Target, thioredoxin: MAKPQVVNDQSFEQDVLKSDTPVLVDFWATWCGPCRMVGPVLEEIASEQGEKIKIAKLDVDANPVTAGRFGVRAIPTMILFKNGREAQRLVGYMPKERLLQQLQPHLGQAA

Starting nanobody (both chains are numbered sequentially): QVQLQESGGGLVQAGGSLRLSCAASGNTSSIVRSGWYRQAPGKERELVAGIINGDRTIYADSVKGRFTISRDNAKNTVYLQMNSLKPEDTAVYYCAVAELRIGPDEYDLLYWGQGTQVTVSS

Co-folded model of the target and the binder:
């Protein structure tokens, strides 16, 4: 059963940017209320879609270098990385059905 | 837009005290979280203390019992009282706030101060 992978400033290049599978990275913080709402949604997606998309999470309090690199000024921010590039950026909590609708164009397309 | 101004840093001997202030200006009505973070050279930034909606305070284990966060709502100012300071408390201290933005997609917008240096000599 796939679960969101914790990434940090040191692992981001290898685990996100060099991944052969699209990676959706959840930029979040523990004190962030809307972030807590999106967490269960991402766990469901990781469990159901893990073969097509990897789900990762990055704590912006602990990882300011990566958060700064991608200009994250609002949380939650979910950035889809595909072939080492930002392919889509989604800001704020949204229900699972809407999040999947946004992600579907990127699912199932092998690099 | 929110602007943050820290003050109160400086050089102090171990065992001493400092009080940091973070004054917020601009559109402050939707600030739902305020906090103090610190970053020592070569280390990751860490949360030191936070205050959420005026109800709940949180502290890093390393400062619990020595530091106290408080807020003056009339002045839109958050304070960090730092007592029993140790050399390992030496860092740049940053004030940060979160503004709750309500819309179809709810999120917290993050604002950071410029930082103030705290140096604790042995």
């Amino acid at each position: 059963m796939a679960k969101p992978q914790v990434v940090n400033d040191q692992s981001f290049e290898q685990d996100v940017l060099k991944s052969d599978t699209p990676v959706l990275v959840d930029f979040w913080a523990t004190w962030c209320g809307p972030c807590r709402m999106v967490g269960p949604v991402l766990e469901e997606i990781a469990s159901e879609q893990g073969e097509k998309i990897k789900i990762a999470k990055l704590d912006v309090d602990a990882n300011p270098v990566t958060a700064g690199r991608f200009g994250v000024r609002a949380i939650p921010t979910m950035i889809l990385f595909k072939n080492g590039r930002e392919a889509q950026r989604l800001v704020g909590y949204m229900p699972k059905e809407r999040l999947l609708q946004q992600l579907q164009p990127h699912l199932g397309q092998a690099a | 837009q929110v602007q943050l101004q820290e003050s109160g840093g400086g050089l102090v001997q171990a065992g001493g005290s400092l009080r940091l202030s973070c004054a917020a200006s601009g559109n402050t009505s939707s600030i739902v979280r305020s906090g103090w973070y610190r970053q020592a050279p070569g280390k990751e930034r860490e949360l030191v203390a936070g205050i959420i909606n005026g109800d709940r305070t949180i502290y890093a284990d390393s400062v619990k019992g020595r530091f106290t966060i408080s807020r003056d709502n009339a002045k839109n100012t958050v304070y960090l009282q730092m007592n029993s300071l140790k050399p390992e408390d030496t860092a740049v201290y940053y004030c940060a706030v979160a503004e709750l933005r309500i819309g179809p997609d709810e999120y917290d917008l993050l604002y950071w101060g410029q930082g103030t240096q705290v140096t604790v000599s042995s």

All structures and binding outcomes here are computed predictions, not laboratory measurements.

What do L100->V and D108->I do in the binder's CDR3 loop?

Prediction: Computed binding goes down. I108 keeps the backbone hydrogen bond to target I75 and extends its packing from W31 to C32, P34 and I75. However, the shorter V100 loses target P34 and binder D105 leaves target G92, which may outweigh that gain.

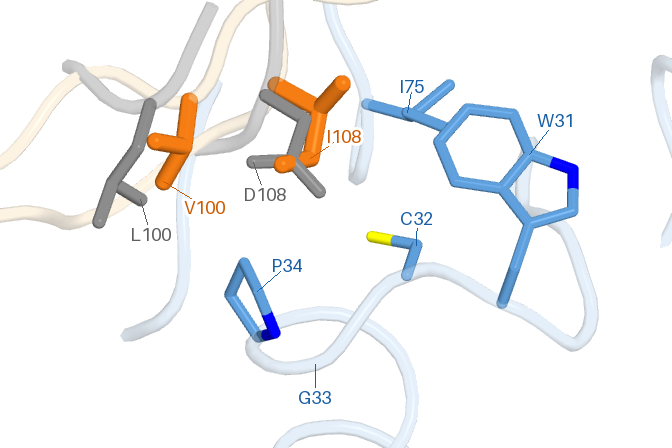
D108->I and L100->V, with old side chains gray, new ones orange, and target W31, C32, P34 and I75 blue. Each close-up shows one of several predicted models, with close polar atoms joined by dashes; the text goes by what most predictions agree on, which may be fewer bonds.

How does CDR3 respond to P104->Q, E106->G, L110->Q and Y111->E?

Prediction: The design underperforms badly in silico. E111 gains a salt bridge to target R73, but the binder shifts, and positions 106 and 110 lose their backbone hydrogen bonds to target Y93 and R73. Glycine's flexibility may loosen the loop.

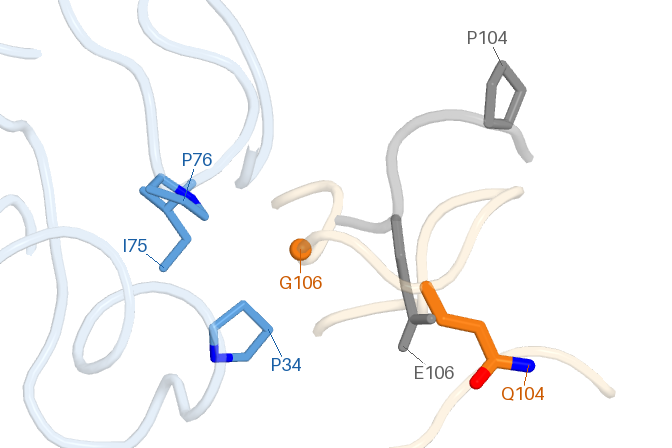
E106->G and P104->Q near target P34, I75 and P76, with the old binder superposed on the new pose.

What follows from D105->F and L109->E in CDR3?

Prediction: Computed binding is essentially unchanged, so the starting design remains the incumbent. F105 trades a salt bridge with target R98 for wider packing across G92, Y93, M94 and R98, perhaps an even exchange. Binder position 109 still only grazes target R73 and A74.

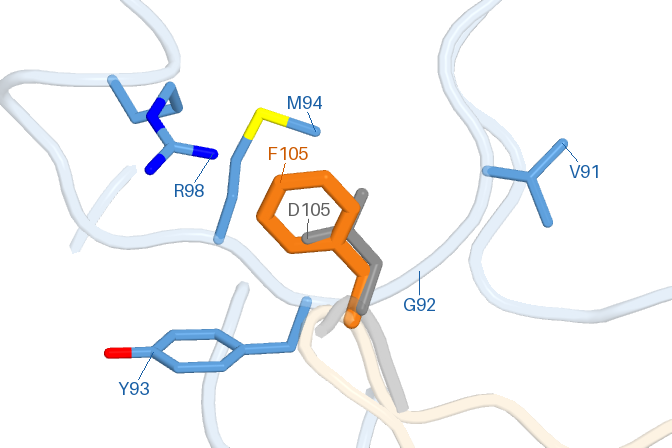
D105->F beside target G92, Y93, M94 and R98.

What if CDR3 takes D105->E, E106->H, D108->G and L110->I?

Prediction: A much weaker binder is expected. The original residues supplied backbone hydrogen bonds to target Y93, I75 and R73 and the salt bridge to R98. The variant cannot be placed reliably, so its contacts offer no explanation.

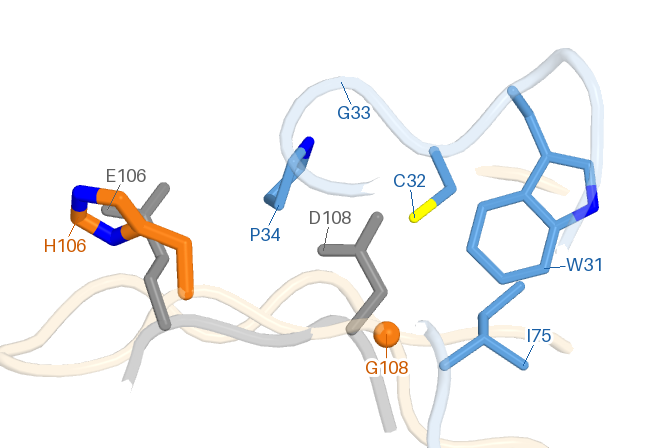
D108->G and E106->H with target W31, C32, P34 and I75.

How do the CDR3 substitutions E106->W and Y111->W fare?

Prediction: They are computed to be highly unfavorable. Binder E106 lay against target P34, while Y111 had no lasting contact. Tryptophan may be too bulky at 106, but no dependable pose emerges to support this.

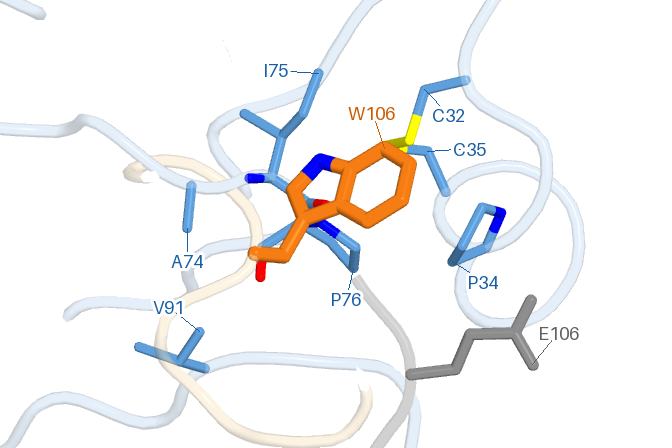
E106->W near target P34, I75 and P76, with the variant overlaid on the earlier pose.

What happens when R33->V in CDR1 joins A98->W, D105->S and D108->I in CDR3?

Prediction: The set is predicted to diminish binding. W98 adds contact with target I75, and I108 with C32 and P34. S105 hydrogen-bonds to the backbone of target V91 but gives up the R98 salt bridge, and binder L110 leaves target W31, possibly displaced by the new tryptophan.

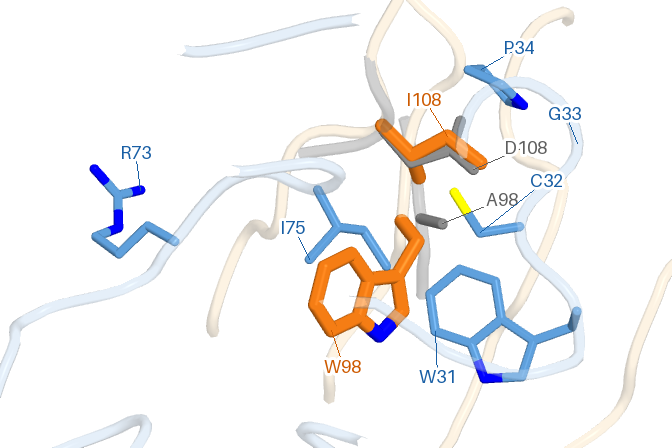
D108->I and A98->W among target W31, C32, P34 and I75.

Where do R33->L, P104->I, Y107->F and D108->S lead?

Prediction: Computed binding falls steeply. In the incumbent, R33 and D108 rest against target W31, and Y107 against A74 and V91. The new pose is too uncertain to show which substitution matters.

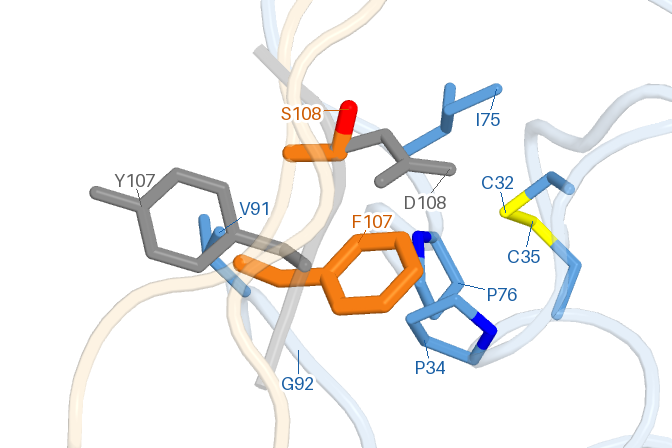
D108->S and Y107->F near target P34, I75 and V91, with the variant overlaid on the earlier pose.

What comes of D55->G in CDR2 with D105->F, D108->L and L109->E?

Prediction: This design far outperforms the start in silico and becomes the incumbent. L108 keeps the backbone bond to target I75 and covers C32 and P34 as well as W31, although binder L110 loses W31. F105 again spans target G92 to M94 and R98.

The substitutions at 105 and 109 were neutral together, and position 55 makes no lasting contact, so L108 is the likeliest contributor, though it is not isolated. Leucine plausibly suits this nonpolar patch better than a charged aspartate. The isoleucine designs lost ground, so shape or the accompanying substitutions must also matter.

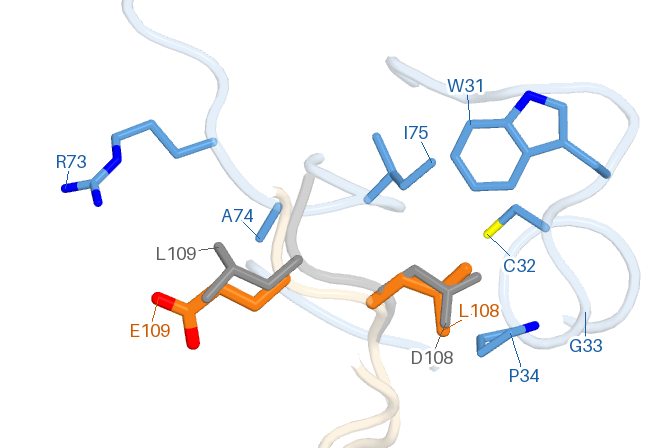
D108->L and L109->E with target W31, C32, P34, R73 and A74.

How do F105->M and L108->V affect the new incumbent?

Prediction: A weaker binder is expected. M105 retains only target G92 from the patch the aromatic ring covered. The shorter V108 touches target I75 but no longer reaches P34. Either loss could be responsible.

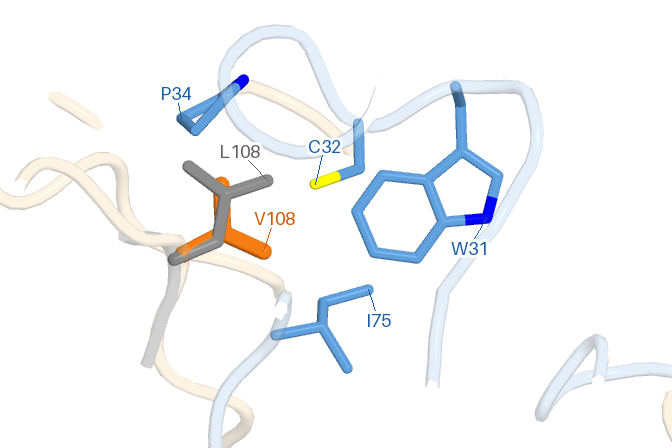
L108->V beside target W31, C32, P34 and I75.

And if L108->V is paired with R33->Q?

Prediction: Computed binding drops sharply. V108 again lacks target P34, and binder L110 moves from target I75 to W31. Q33 still meets target W31, so the contacts do not readily explain the size of the drop.

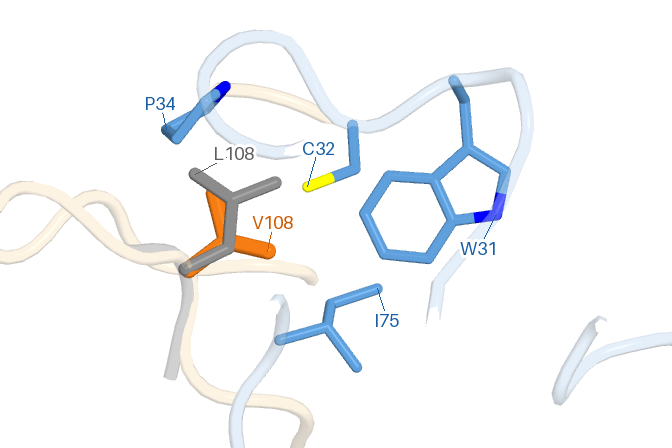
L108->V with target W31, C32, P34 and I75.

What is the effect of L100->D, F105->Y, E106->T and L108->I?

Prediction: The combination is computed to be very unfavorable. I108 preserves leucine's contacts, but Y105 only brushes target Y93, T106 loses the backbone bond to that residue, and D100 makes no lasting contact. The loop's hold around Y93 appears to suffer most.

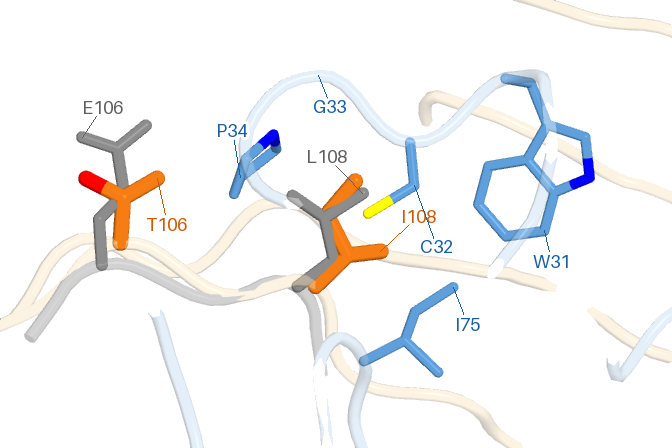
L108->I and E106->T near target W31, C32, P34 and I75.

How does a design with Y107->Q and L108->A compare?

Prediction: It underperforms by a wide margin in silico. Q107 merely skims target A74 and V91, where tyrosine packed. A108 keeps its backbone bond but loses target C32 and P34, suggesting that this stretch needs nonpolar bulk as well as backbone pairing.

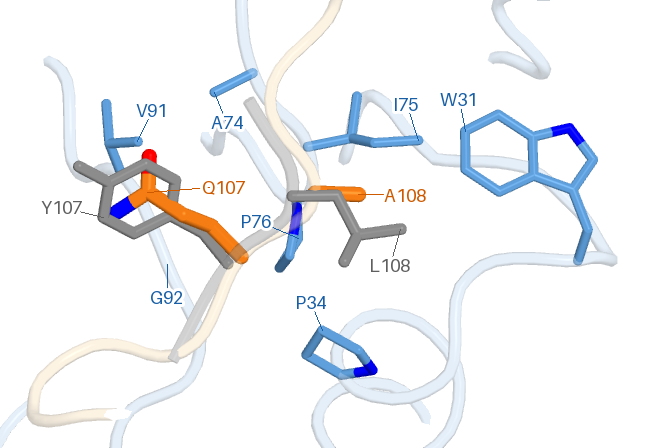
L108->A and Y107->Q with target W31, P34, A74 and V91.

What about R33->K, F105->P, E106->H and L108->V?

Prediction: These are predicted to diminish binding greatly. K33 gains a salt bridge to target D61 and H106 adds packing against Y93. Yet P105 holds only target G92 and V108 loses P34, losses that probably dominate.

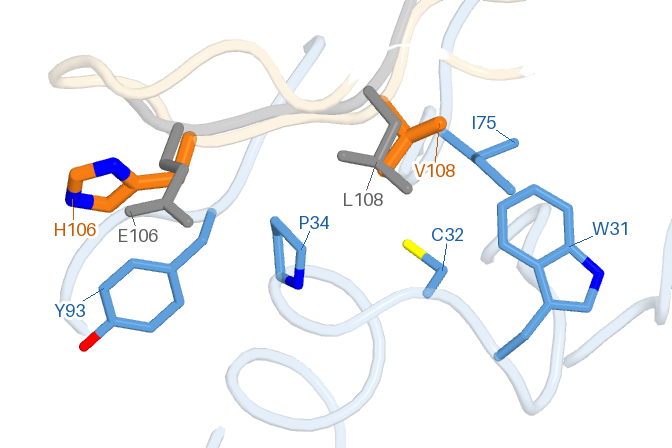
L108->V and E106->H beside target W31, C32, P34 and Y93.

What results from R33->P, L100->S, Y107->W and L108->P?

Prediction: Computed binding goes far down, and no trustworthy pose is found. Proline has no backbone NH, so at 108 it could disrupt the pairing that leucine made with target I75, though this is conjecture.

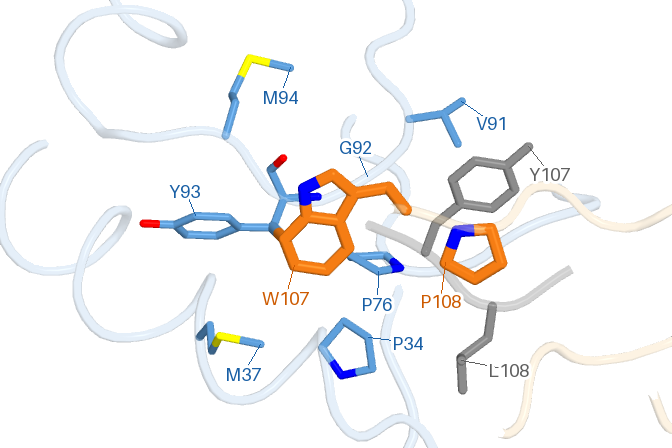
Y107->W and L108->P with target P34, M37, V91 and Y93.

What do I52->L in CDR2 and E106->L in CDR3 bring?

Prediction: The pair is predicted to boost binding, and this design becomes the incumbent. L52 lightly touches target W31, where I52 had no lasting contact. L106 keeps glutamate's packing against target P34 and its backbone bond to Y93. A nonpolar side chain may suit the proline ring better, but the contacts change little and neither substitution is tested alone.

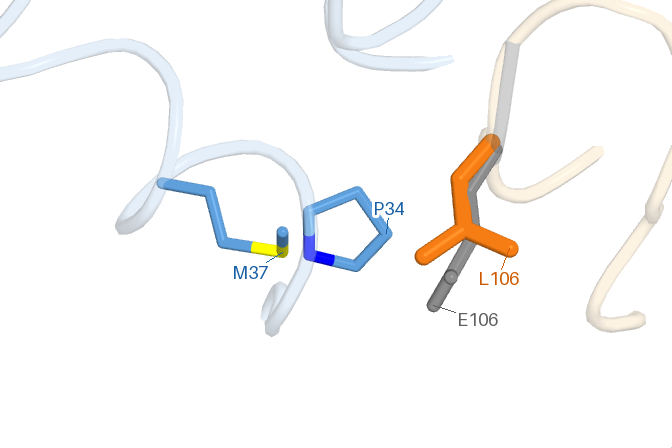
E106->L beside target P34 and M37.

How does this incumbent respond to R33->K, G54->D, E99->Q and L108->V?

Prediction: The result is expected to be a far weaker binder. The incumbent's R33 forms a salt bridge with target D61, which K33 lacks here. V108 retains target P34 this time, so that contact alone cannot explain valine's showing, and binder L110 again loses target I75. Binder positions 54 and 99 stay off the target.

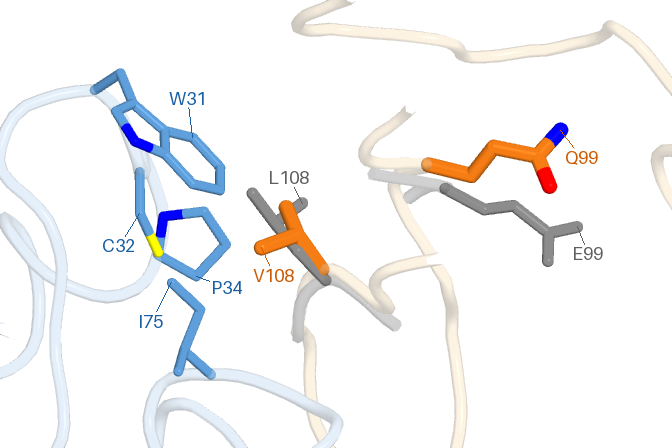
L108->V and E99->Q with target W31, C32, P34 and I75.

What changes with P104->L, F105->Y, L106->M and L110->F?

Prediction: In silico, the design underperforms markedly. Y105 loses target R98, and F110 gives up packing against R73 while gaining W31 and V60. M106 adds target M37, and position 104 stays clear. With gains alongside losses, the contacts leave so large a decline unexplained.

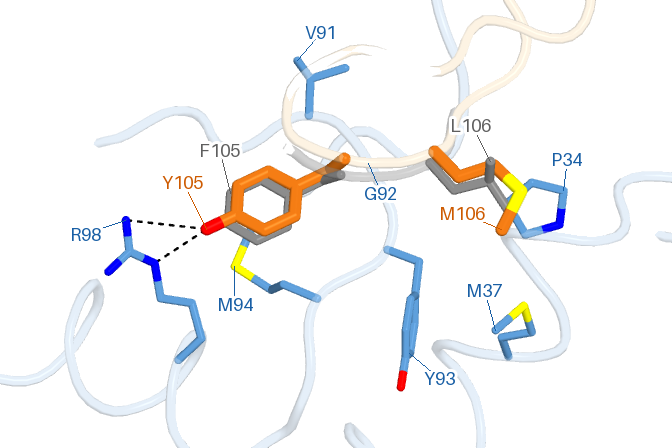
F105->Y and L106->M near target P34, M37, Y93 and R98.

How do F105->L, L106->I, Y107->L and L110->R play out?

Prediction: They are computed to be strongly unfavorable, and the binder sits differently. I106 takes the site at target W31, C32 and P34 that L108 held, L105 keeps only G92, and L107 loses V91. R110 loses its hold on the target, perhaps repelled by target R73.

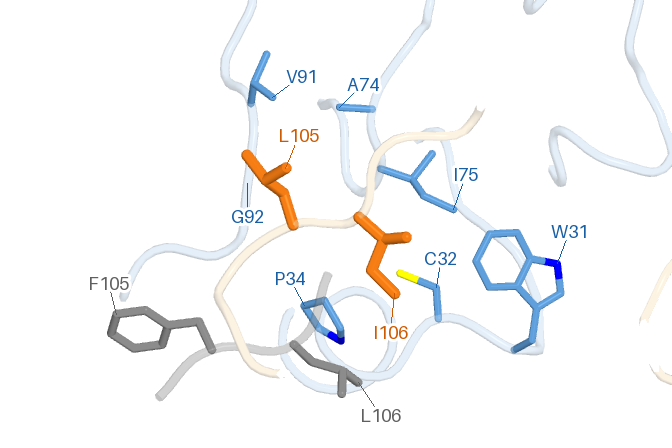
L106->I and F105->L near target W31, P34, I75 and G92, with the old binder superposed on the new pose.

The best design overall carries I52->L, D55->G, D105->F, E106->L, D108->L and L109->E, has a confidently modelled interface, and far outperforms the start in silico: QVQLQESGGGLVQAGGSLRLSCAASGNTSSIVRSGWYRQAPGKERELVAGILNGGRTIYADSVKGRFTISRDNAKNTVYLQMNSLKPEDTAVYYCAVAELRIGPFLYLELYWGQGTQVTVSS

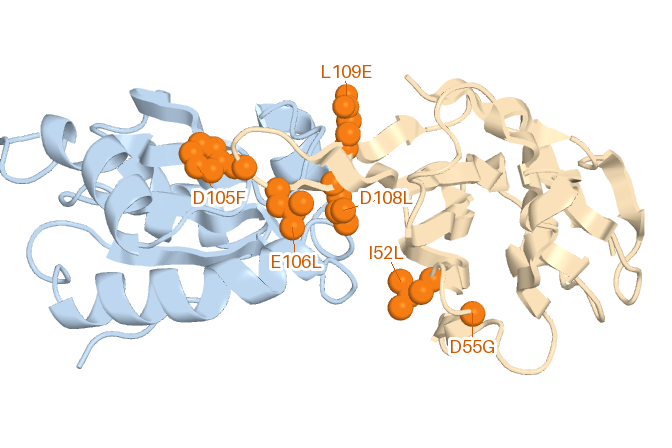
The final complex, with the target pale blue, the binder pale orange and side chains that differ from the start as orange spheres.

The predictions favor a CDR3 that pairs its backbone with thioredoxin's loops, binder 106 with target Y93, 108 with I75 and 110 with R73, and surrounds those bonds with nonpolar side chains. Leucine is preferred at each: L108 over target W31, C32 and P34, L106 against P34, and L110 against R73 and I75. Aromatic residues complete the patch, with F105 across target G92, Y93, M94 and R98, and Y107 on A74 and V91. Nearby, binder R33 and A98 meet target W31, R33 and framework Y37 make polar contacts with target D61, and framework E44 rests on target V65.

The predictions disfavor designs with small or beta-branched residues at 108, glycine or proline within 105 to 108, or replacements for R33, F105, Y107 or L110. Because these substitutions always came in groups, each individual preference remains an inference.